An antibody that binds a mostly helical surface has to suit several kinds of chemistry at once, because aromatic, aliphatic and charged side chains lie within a turn or two of one another. Covering the greasy ones releases water, while covering the polar ones costs energy unless they find new partners. The site considered here, on an IDEAL domain-containing protein from Brevibacillus, poses this problem to an antibody Fv.

Target sequence: MKINRGSVLSKEYFLAYIKHIMLVFQLNVEEAKRKTEDQLFRGNMYAYGEETRDNFLKAFDELKLRFK

Starting Fv: VH: QVQLVESGGGVVRPGRSLRLSCAASGFTFSNHMMNWVRQAPGKGLEWVAYIFIGGIFIYYRDSVKGRFTISRDDSKNTLYLQMNSLRTEDTAVYYCARGSSQYDSDSGGLGSFDVWGLGTTVTVSS VL: DIVMTQSPLSLSVTPGEPASISCRSSQSFDLELWDSLVDWYLQKPGHSPQLLIYLASNRASGVPDRFSGSGSGTEYTLKISRVEAEDVGVYYCMQSGGLPNTFGQGTKLEIK

A model of the two together, with the target as the first chain:
């Protein structure tokens, strides 16, 4: 796992991460969300704590509004 | 003040190696994707390599894949390019370039290089 | 690779006159959400490149409002409403909608 442990991952981190997944894999925002959930969270959205989960969801919501 | 300064260029023969460094200051280096872009003498710009935040995604242009290795050390605010098996067509000025802020969801995917270094010159000649 | 084709490759302009540079991509970007993933850069003589326009139409910080960008799909345009002596250099478009990122071949702008 490539995620730095010991700190909360920010909304800004996930904005960049999801956009990266969308671009590299040619996915829409919904597909990129699912791929991130599968690859990073492994089906447990609380794997890295509640604050990191909330930041991921906030980033997804923002991108959904901007990229449909 | 936001600044990128490359070093490590030089004159080498084909088949040799060089390691480029890019020292960053004036911003939170660890929050940015980073790139190398090169420019052959009298030619245009050519993207070389990309490294994501934390180094978890890395991409290269095909002509350098397997020979060049991009890396970063966030504790030293430094981007690297290890160039092995150098060829004459690798002769160029090498720039490091900061990817636009990840907090701006309107920024382009891998592009929008908003800060560029001064460049370091690599000359590969027999 | 997505090929970015600039036109013209060289431009000589009288100070105060407008200039227009076009950039055409070999394919439109397949992600509808990522339309307009084209940037413009200026490299002044003896300097590093600098970002002028991002996402086809947004001016980067500190860029004068005489610079504007437009376009979508496969066609993108950079306009300078009144060219000044400091605008001399080589202009590049770049696409960031597909790997590898690719630049146009450059347009050299000179003062007549």

All structures and binding outcomes below are computed from models of the complex, and none has been measured. Binder residues are marked heavy or light and numbered sequentially along each chain, not by an antibody scheme. Each design is made from, and compared with, the best so far, called the reference. Initially that is the starting Fv.

What does heavy Phe57Ile do? The phenylalanine, in CDR-H2, rests against target Tyr17, His20 and Ile21.

Prediction: The design ranks lower. Its bound arrangement is too uncertain to assign new contacts, but a branched side chain plausibly covers this patch less well than a flat ring.

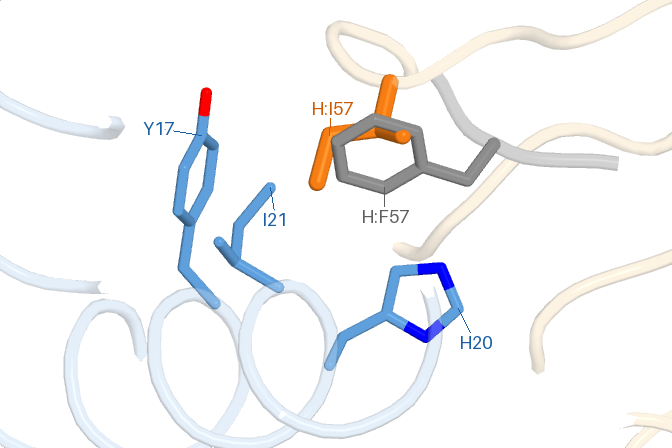
Heavy Phe57Ile beside target Tyr17, His20 and Ile21, with the old side chain in gray, the new one in orange and target residues in blue. Here and below, any dashes link polar atoms that lie close in one sampled model; the discussion ignores those that don't recur across predictions.

How does heavy Tyr59Lys/light Leu33His fare? Heavy Tyr59, in CDR-H2, hydrogen-bonds to target His20 and lies against both it and Val24. Light Leu33, in CDR-L1, touches target Phe67.

Prediction: Predicted binding is reduced, and the complex cannot be modelled reliably. Both substitutions put more polar groups where there was packing, so either could be responsible.

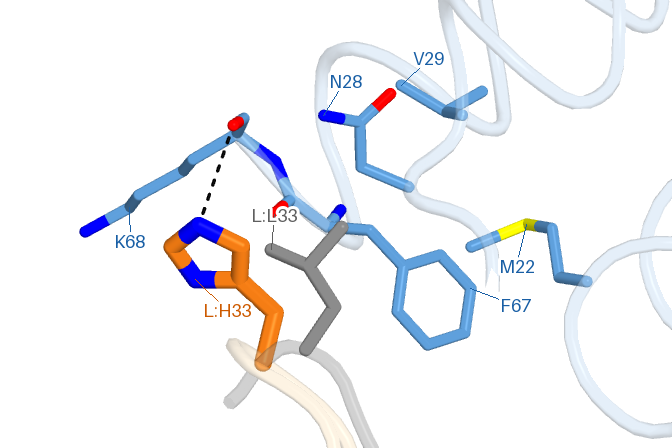
Light Leu33His with target Met22, Asn28 and Phe67 among its neighbors.

What about heavy Gly108Asp? This CDR-H3 glycine has no consistent contact with the target.

Prediction: Predicted binding is greatly improved, and the design becomes the reference. The aspartate forms salt bridges with target Lys19 and Arg66. These residues are distant in sequence but close in the fold, and the gain probably comes from placing a negative charge within reach of both.

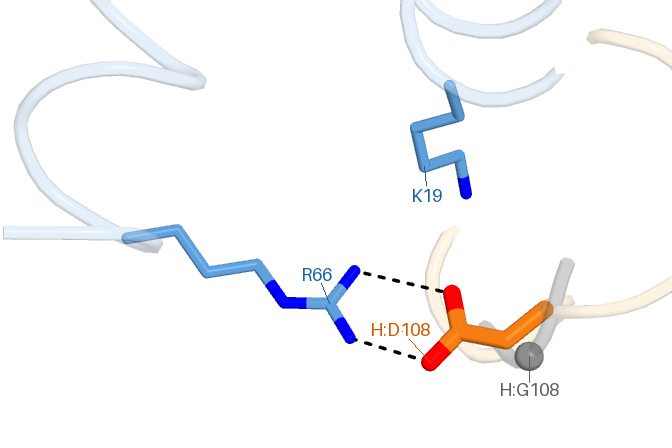
Heavy Gly108Asp with target Lys19 and Arg66.

What follows from heavy Asp106Tyr/light Trp34Phe? Heavy Asp106, in CDR-H3, pairs with target Arg66 in the starting Fv but has no lasting partner in the current reference. Light Trp34, in CDR-L1, covers target Lys19, Met22, Leu23 and Phe67.

Prediction: Predicted binding is essentially unchanged, and the reference stays. The tyrosine finds no stable contact. The phenylalanine keeps target Met22, Leu23 and Phe67 but loses Lys19, while light Leu37 settles against target Leu23. The smaller ring seems to preserve enough of the hydrophobic packing.

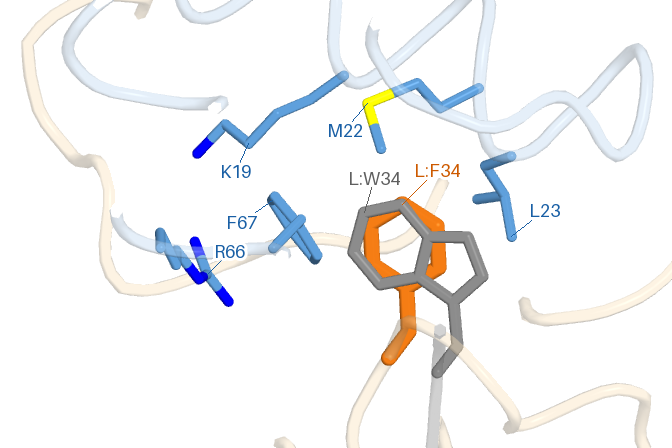
Light Trp34Phe among target Lys19, Met22, Leu23, Arg66 and Phe67.

What is the effect of heavy Tyr103Leu? The tyrosine, in CDR-H3, lies against target Glu12.

Prediction: The substitution is computed to be unfavorable. Leucine still touches target Glu12, so the contacts alone do not explain the loss. A ring with a polar hydroxyl may be a better neighbor for glutamate than a purely aliphatic group.

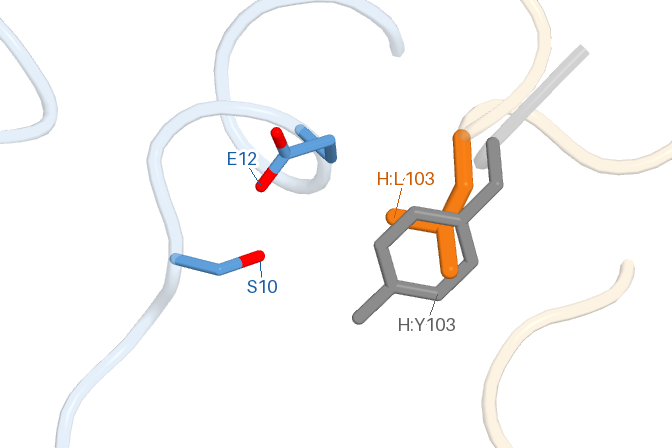
Heavy Tyr103Leu near target Ser10 and Glu12.

How does light Leu37Met compare? This CDR-L1 leucine only grazes target Leu23.

Prediction: The design ranks far lower. Methionine makes the same marginal contact, which leaves the large drop unexplained. One possibility is that leucine supports the shape of the surrounding loops in a way the more flexible methionine cannot.

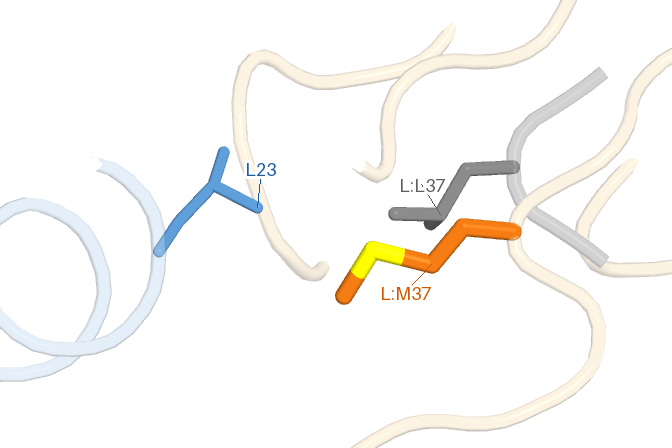
Light Leu37Met and target Leu23.

What does light Trp34Phe do on its own? The reference still has tryptophan here, against target Lys19, Met22, Leu23 and Phe67.

Prediction: The substitution is predicted to be harmless, with no clear gain, and the reference is retained. Phenylalanine reaches the same partners, although neighboring light Leu33 loses touch with target Asn28. This patch apparently does not need the full bulk of an indole.

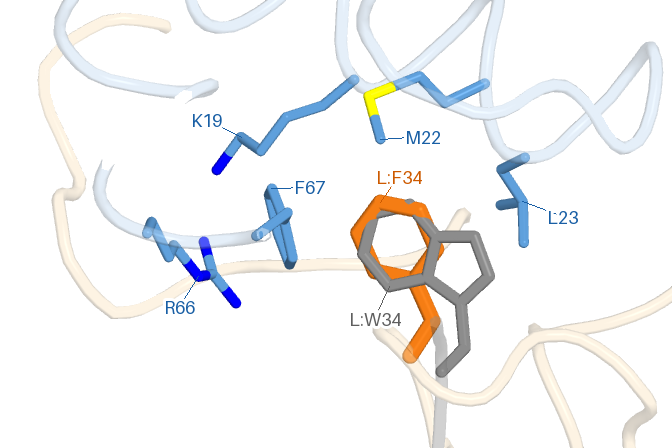
Light Trp34Phe facing target Lys19, Met22, Leu23, Arg66 and Phe67.

And light Leu33Tyr? In the reference, this leucine contacts target Asn28 and Phe67.

Prediction: The design ranks about level with the reference and is not carried forward. Tyrosine keeps those contacts and adds target Met22. There seems to be room for a ring, but an added contact does not necessarily improve predicted binding.

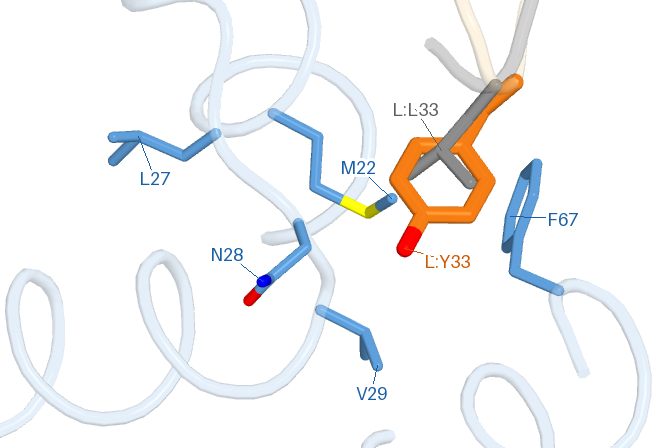
Light Leu33Tyr with nearby target residues including Met22, Asn28 and Phe67.

What happens with heavy Ile56Ala/light Trp34Phe? Heavy Ile56, in CDR-H2, touches target Met1 in the reference, and light Trp34 sits on target Lys19, Met22, Leu23 and Phe67.

Prediction: The pair is predicted to be helpful, and both substitutions enter the reference. The alanine contacts target Tyr17 instead of Met1, the phenylalanine keeps the tryptophan's partners, and light Leu33 trades target Asn28 for Met22. Since light Trp34Phe alone makes little difference, the gain points to heavy Ile56Ala, at least in this combination. A smaller side chain may let CDR-H2 sit more comfortably against the helix.

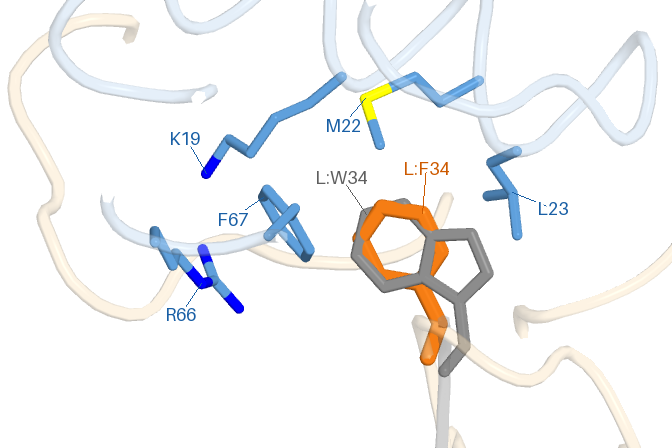
Light Trp34Phe, one substitution of the pair, with target Lys19, Met22, Leu23, Arg66 and Phe67.

Where does heavy Phe52His/heavy Ser107Glu rank? Heavy Phe52, in CDR-H2, spans target Tyr13, Ala16, Tyr17 and His20. Heavy Ser107, in CDR-H3, just brushes target Lys19.

Prediction: It ranks far lower. Histidine keeps target Ala16 and His20 but loses both tyrosines. The glutamate makes a backbone hydrogen bond with target Lys19, though no salt bridge. Elsewhere, heavy Tyr59 leaves target Val24 and light Leu33 regains target Asn28. Lost aromatic packing is a plausible cause, but the two substitutions are not tested separately.

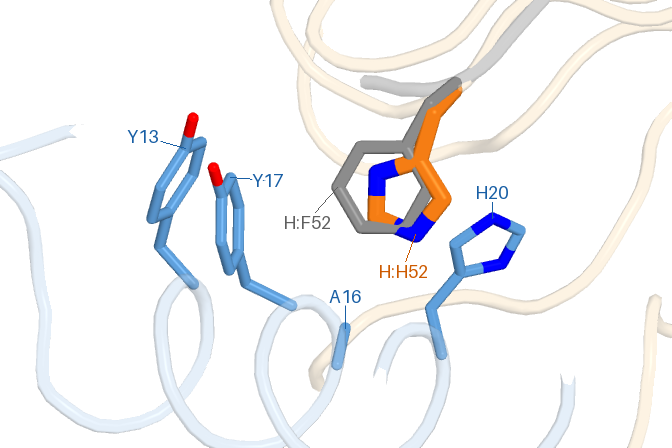
Heavy Phe52His against target Tyr13, Ala16, Tyr17 and His20.

What comes of heavy Gln102Ser? This CDR-H3 glutamine lies against target Glu12 and Tyr13, and hydrogen-bonds to target Ser10 and the backbone of Tyr13.

Prediction: Predicted binding is about the same, and glutamine stays. Serine retains only the contact with target Glu12. The lost hydrogen bonds may be worth little overall, as often happens when water can satisfy the same groups.

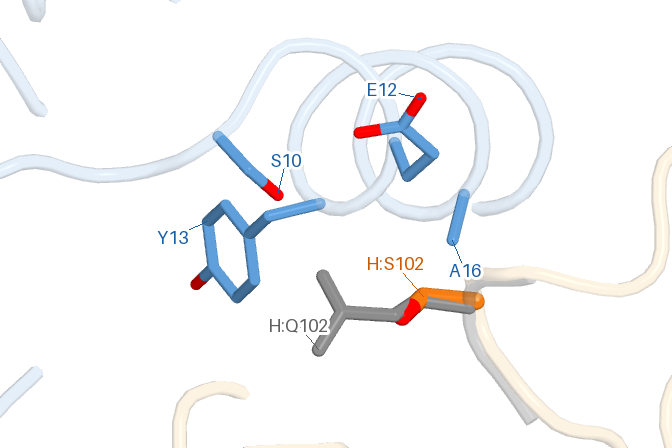
Heavy Gln102Ser near target Ser10, Glu12, Tyr13 and Ala16.

How about heavy Asp106Tyr/heavy Leu110Gln? Both lie in CDR-H3, where the aspartate has no regular target partner and the leucine rests on target Leu23.

Prediction: The combination is computed to be unfavorable. The tyrosine makes no lasting contact. The glutamine gives up target Leu23 and hydrogen-bonds to target His20, which loses its bond to heavy Tyr50. The design may thus sacrifice hydrophobic packing merely to exchange one hydrogen bond for another, though this pair alone cannot assign the blame.

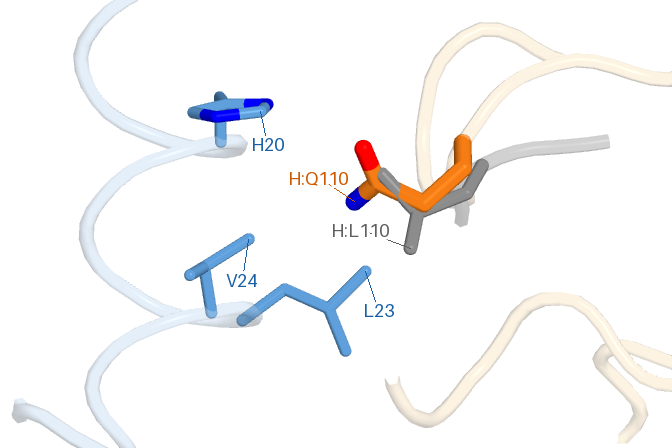
Heavy Leu110Gln with target His20, Leu23 and Val24.

What does heavy Ser107Ala change? The serine has only a glancing contact with target Lys19.

Prediction: The substitution is computed to be roughly neutral and is not kept. Alanine touches target Lys19 just as lightly, suggesting that the hydroxyl contributes little.

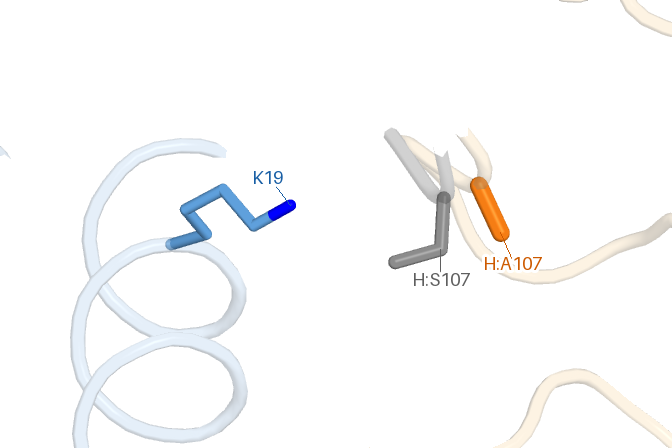
Heavy Ser107Ala beside target Lys19.

What is the result of heavy Phe52Met/heavy Phe57Asn? These CDR-H2 rings share target Tyr17 and His20. Heavy Phe52 also reaches target Tyr13 and Ala16, and heavy Phe57 reaches target Ile21.

Prediction: Predicted binding is sharply reduced, with no dependable placement from which to read contacts. The individual effects cannot be separated, but every design that replaces either phenylalanine ranks lower, consistent with this helix face preferring broad, nonpolar rings.

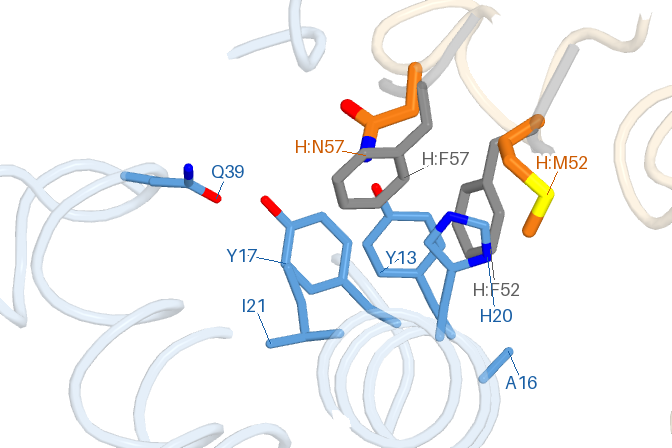
Heavy Phe52Met/heavy Phe57Asn laid onto the reference pose, with target residues including Tyr13, Ala16, Tyr17, His20 and Ile21.

How does heavy Leu110Gln fare alone? The leucine's partner is target Leu23.

Prediction: The substitution is predicted to be harmful. This time glutamine stays against target Leu23, but other contacts shift. Heavy Tyr59 loses target Val24, and heavy Tyr103 gains target Tyr13. Heavy Gln102 swaps its hydrogen bonds to target Ser10 and Tyr13 for contact with target Ala16 and a backbone hydrogen bond with target Lys19. In both designs containing it, the polar amide is probably a poor substitute for leucine beside a hydrophobic partner.

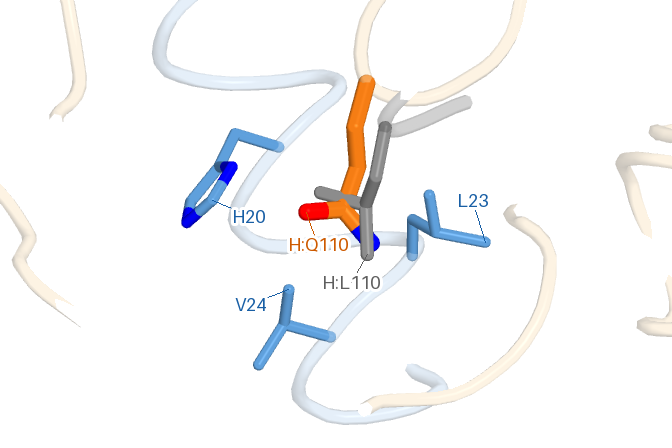
Heavy Leu110Gln alongside target His20, Leu23 and Val24.

What does heavy Asp106Tyr do by itself? The aspartate has no persistent target contact in the reference.

Prediction: Predicted binding is effectively unchanged, so the reference stands. Tyrosine does not engage the target either. This supports heavy Leu110Gln as the source of the loss when the two are combined.

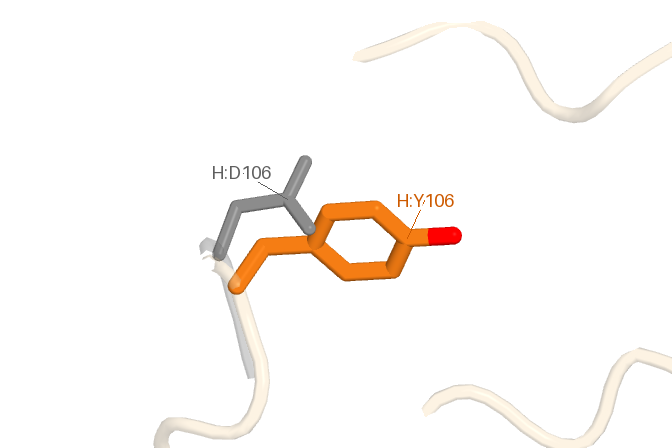
Heavy Asp106Tyr, with no target residue close enough to be drawn.

The best design overall is heavy Ile56Ala/heavy Gly108Asp/light Trp34Phe. It ranks far higher than the starting Fv, and its interface is modelled with confidence.

Final Fv: VH: QVQLVESGGGVVRPGRSLRLSCAASGFTFSNHMMNWVRQAPGKGLEWVAYIFIGGAFIYYRDSVKGRFTISRDDSKNTLYLQMNSLRTEDTAVYYCARGSSQYDSDSDGLGSFDVWGLGTTVTVSS VL: DIVMTQSPLSLSVTPGEPASISCRSSQSFDLELFDSLVDWYLQKPGHSPQLLIYLASNRASGVPDRFSGSGSGTEYTLKISRVEAEDVGVYYCMQSGGLPNTFGQGTKLEIK

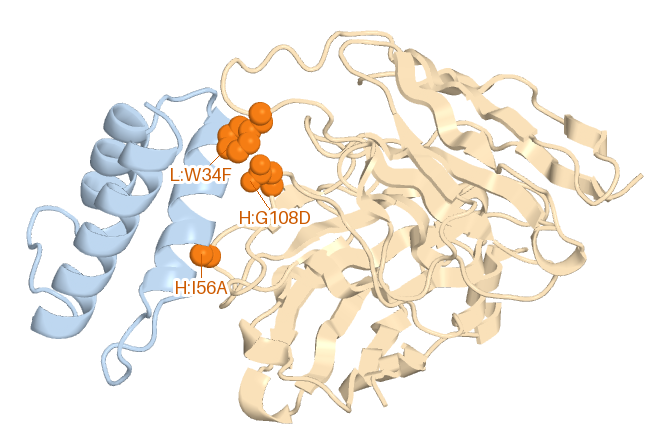
The final complex, with the target in pale blue, the binder in pale orange and the side chains that differ from the start as orange spheres.

For this target, the predictions favor an aromatic CDR-H2 combined with a well-placed negative charge. Heavy Phe52 and Phe57 cover the target helix from Tyr13 to Ile21, while heavy Tyr50 and Tyr59 hydrogen-bond to target His20. A small residue at heavy position 56 appears to suit this arrangement. Aspartate at heavy position 108, bridging target Lys19 and Arg66, gives the largest predicted gain.

Around target Met22, Leu23 and Phe67, the predictions favor hydrophobic side chains: leucine at heavy position 110 and light position 37, and either phenylalanine or tryptophan at light position 34. Heavy positions 102, 106 and 107 each tolerate the single substitution tried, and light position 33 accepts tyrosine. The changes to avoid, on these predictions, are removing the CDR-H2 rings, exchanging heavy Tyr103 for leucine, putting a polar amide at heavy position 110, and replacing light Leu37 with methionine, however slight its contact with the target looks.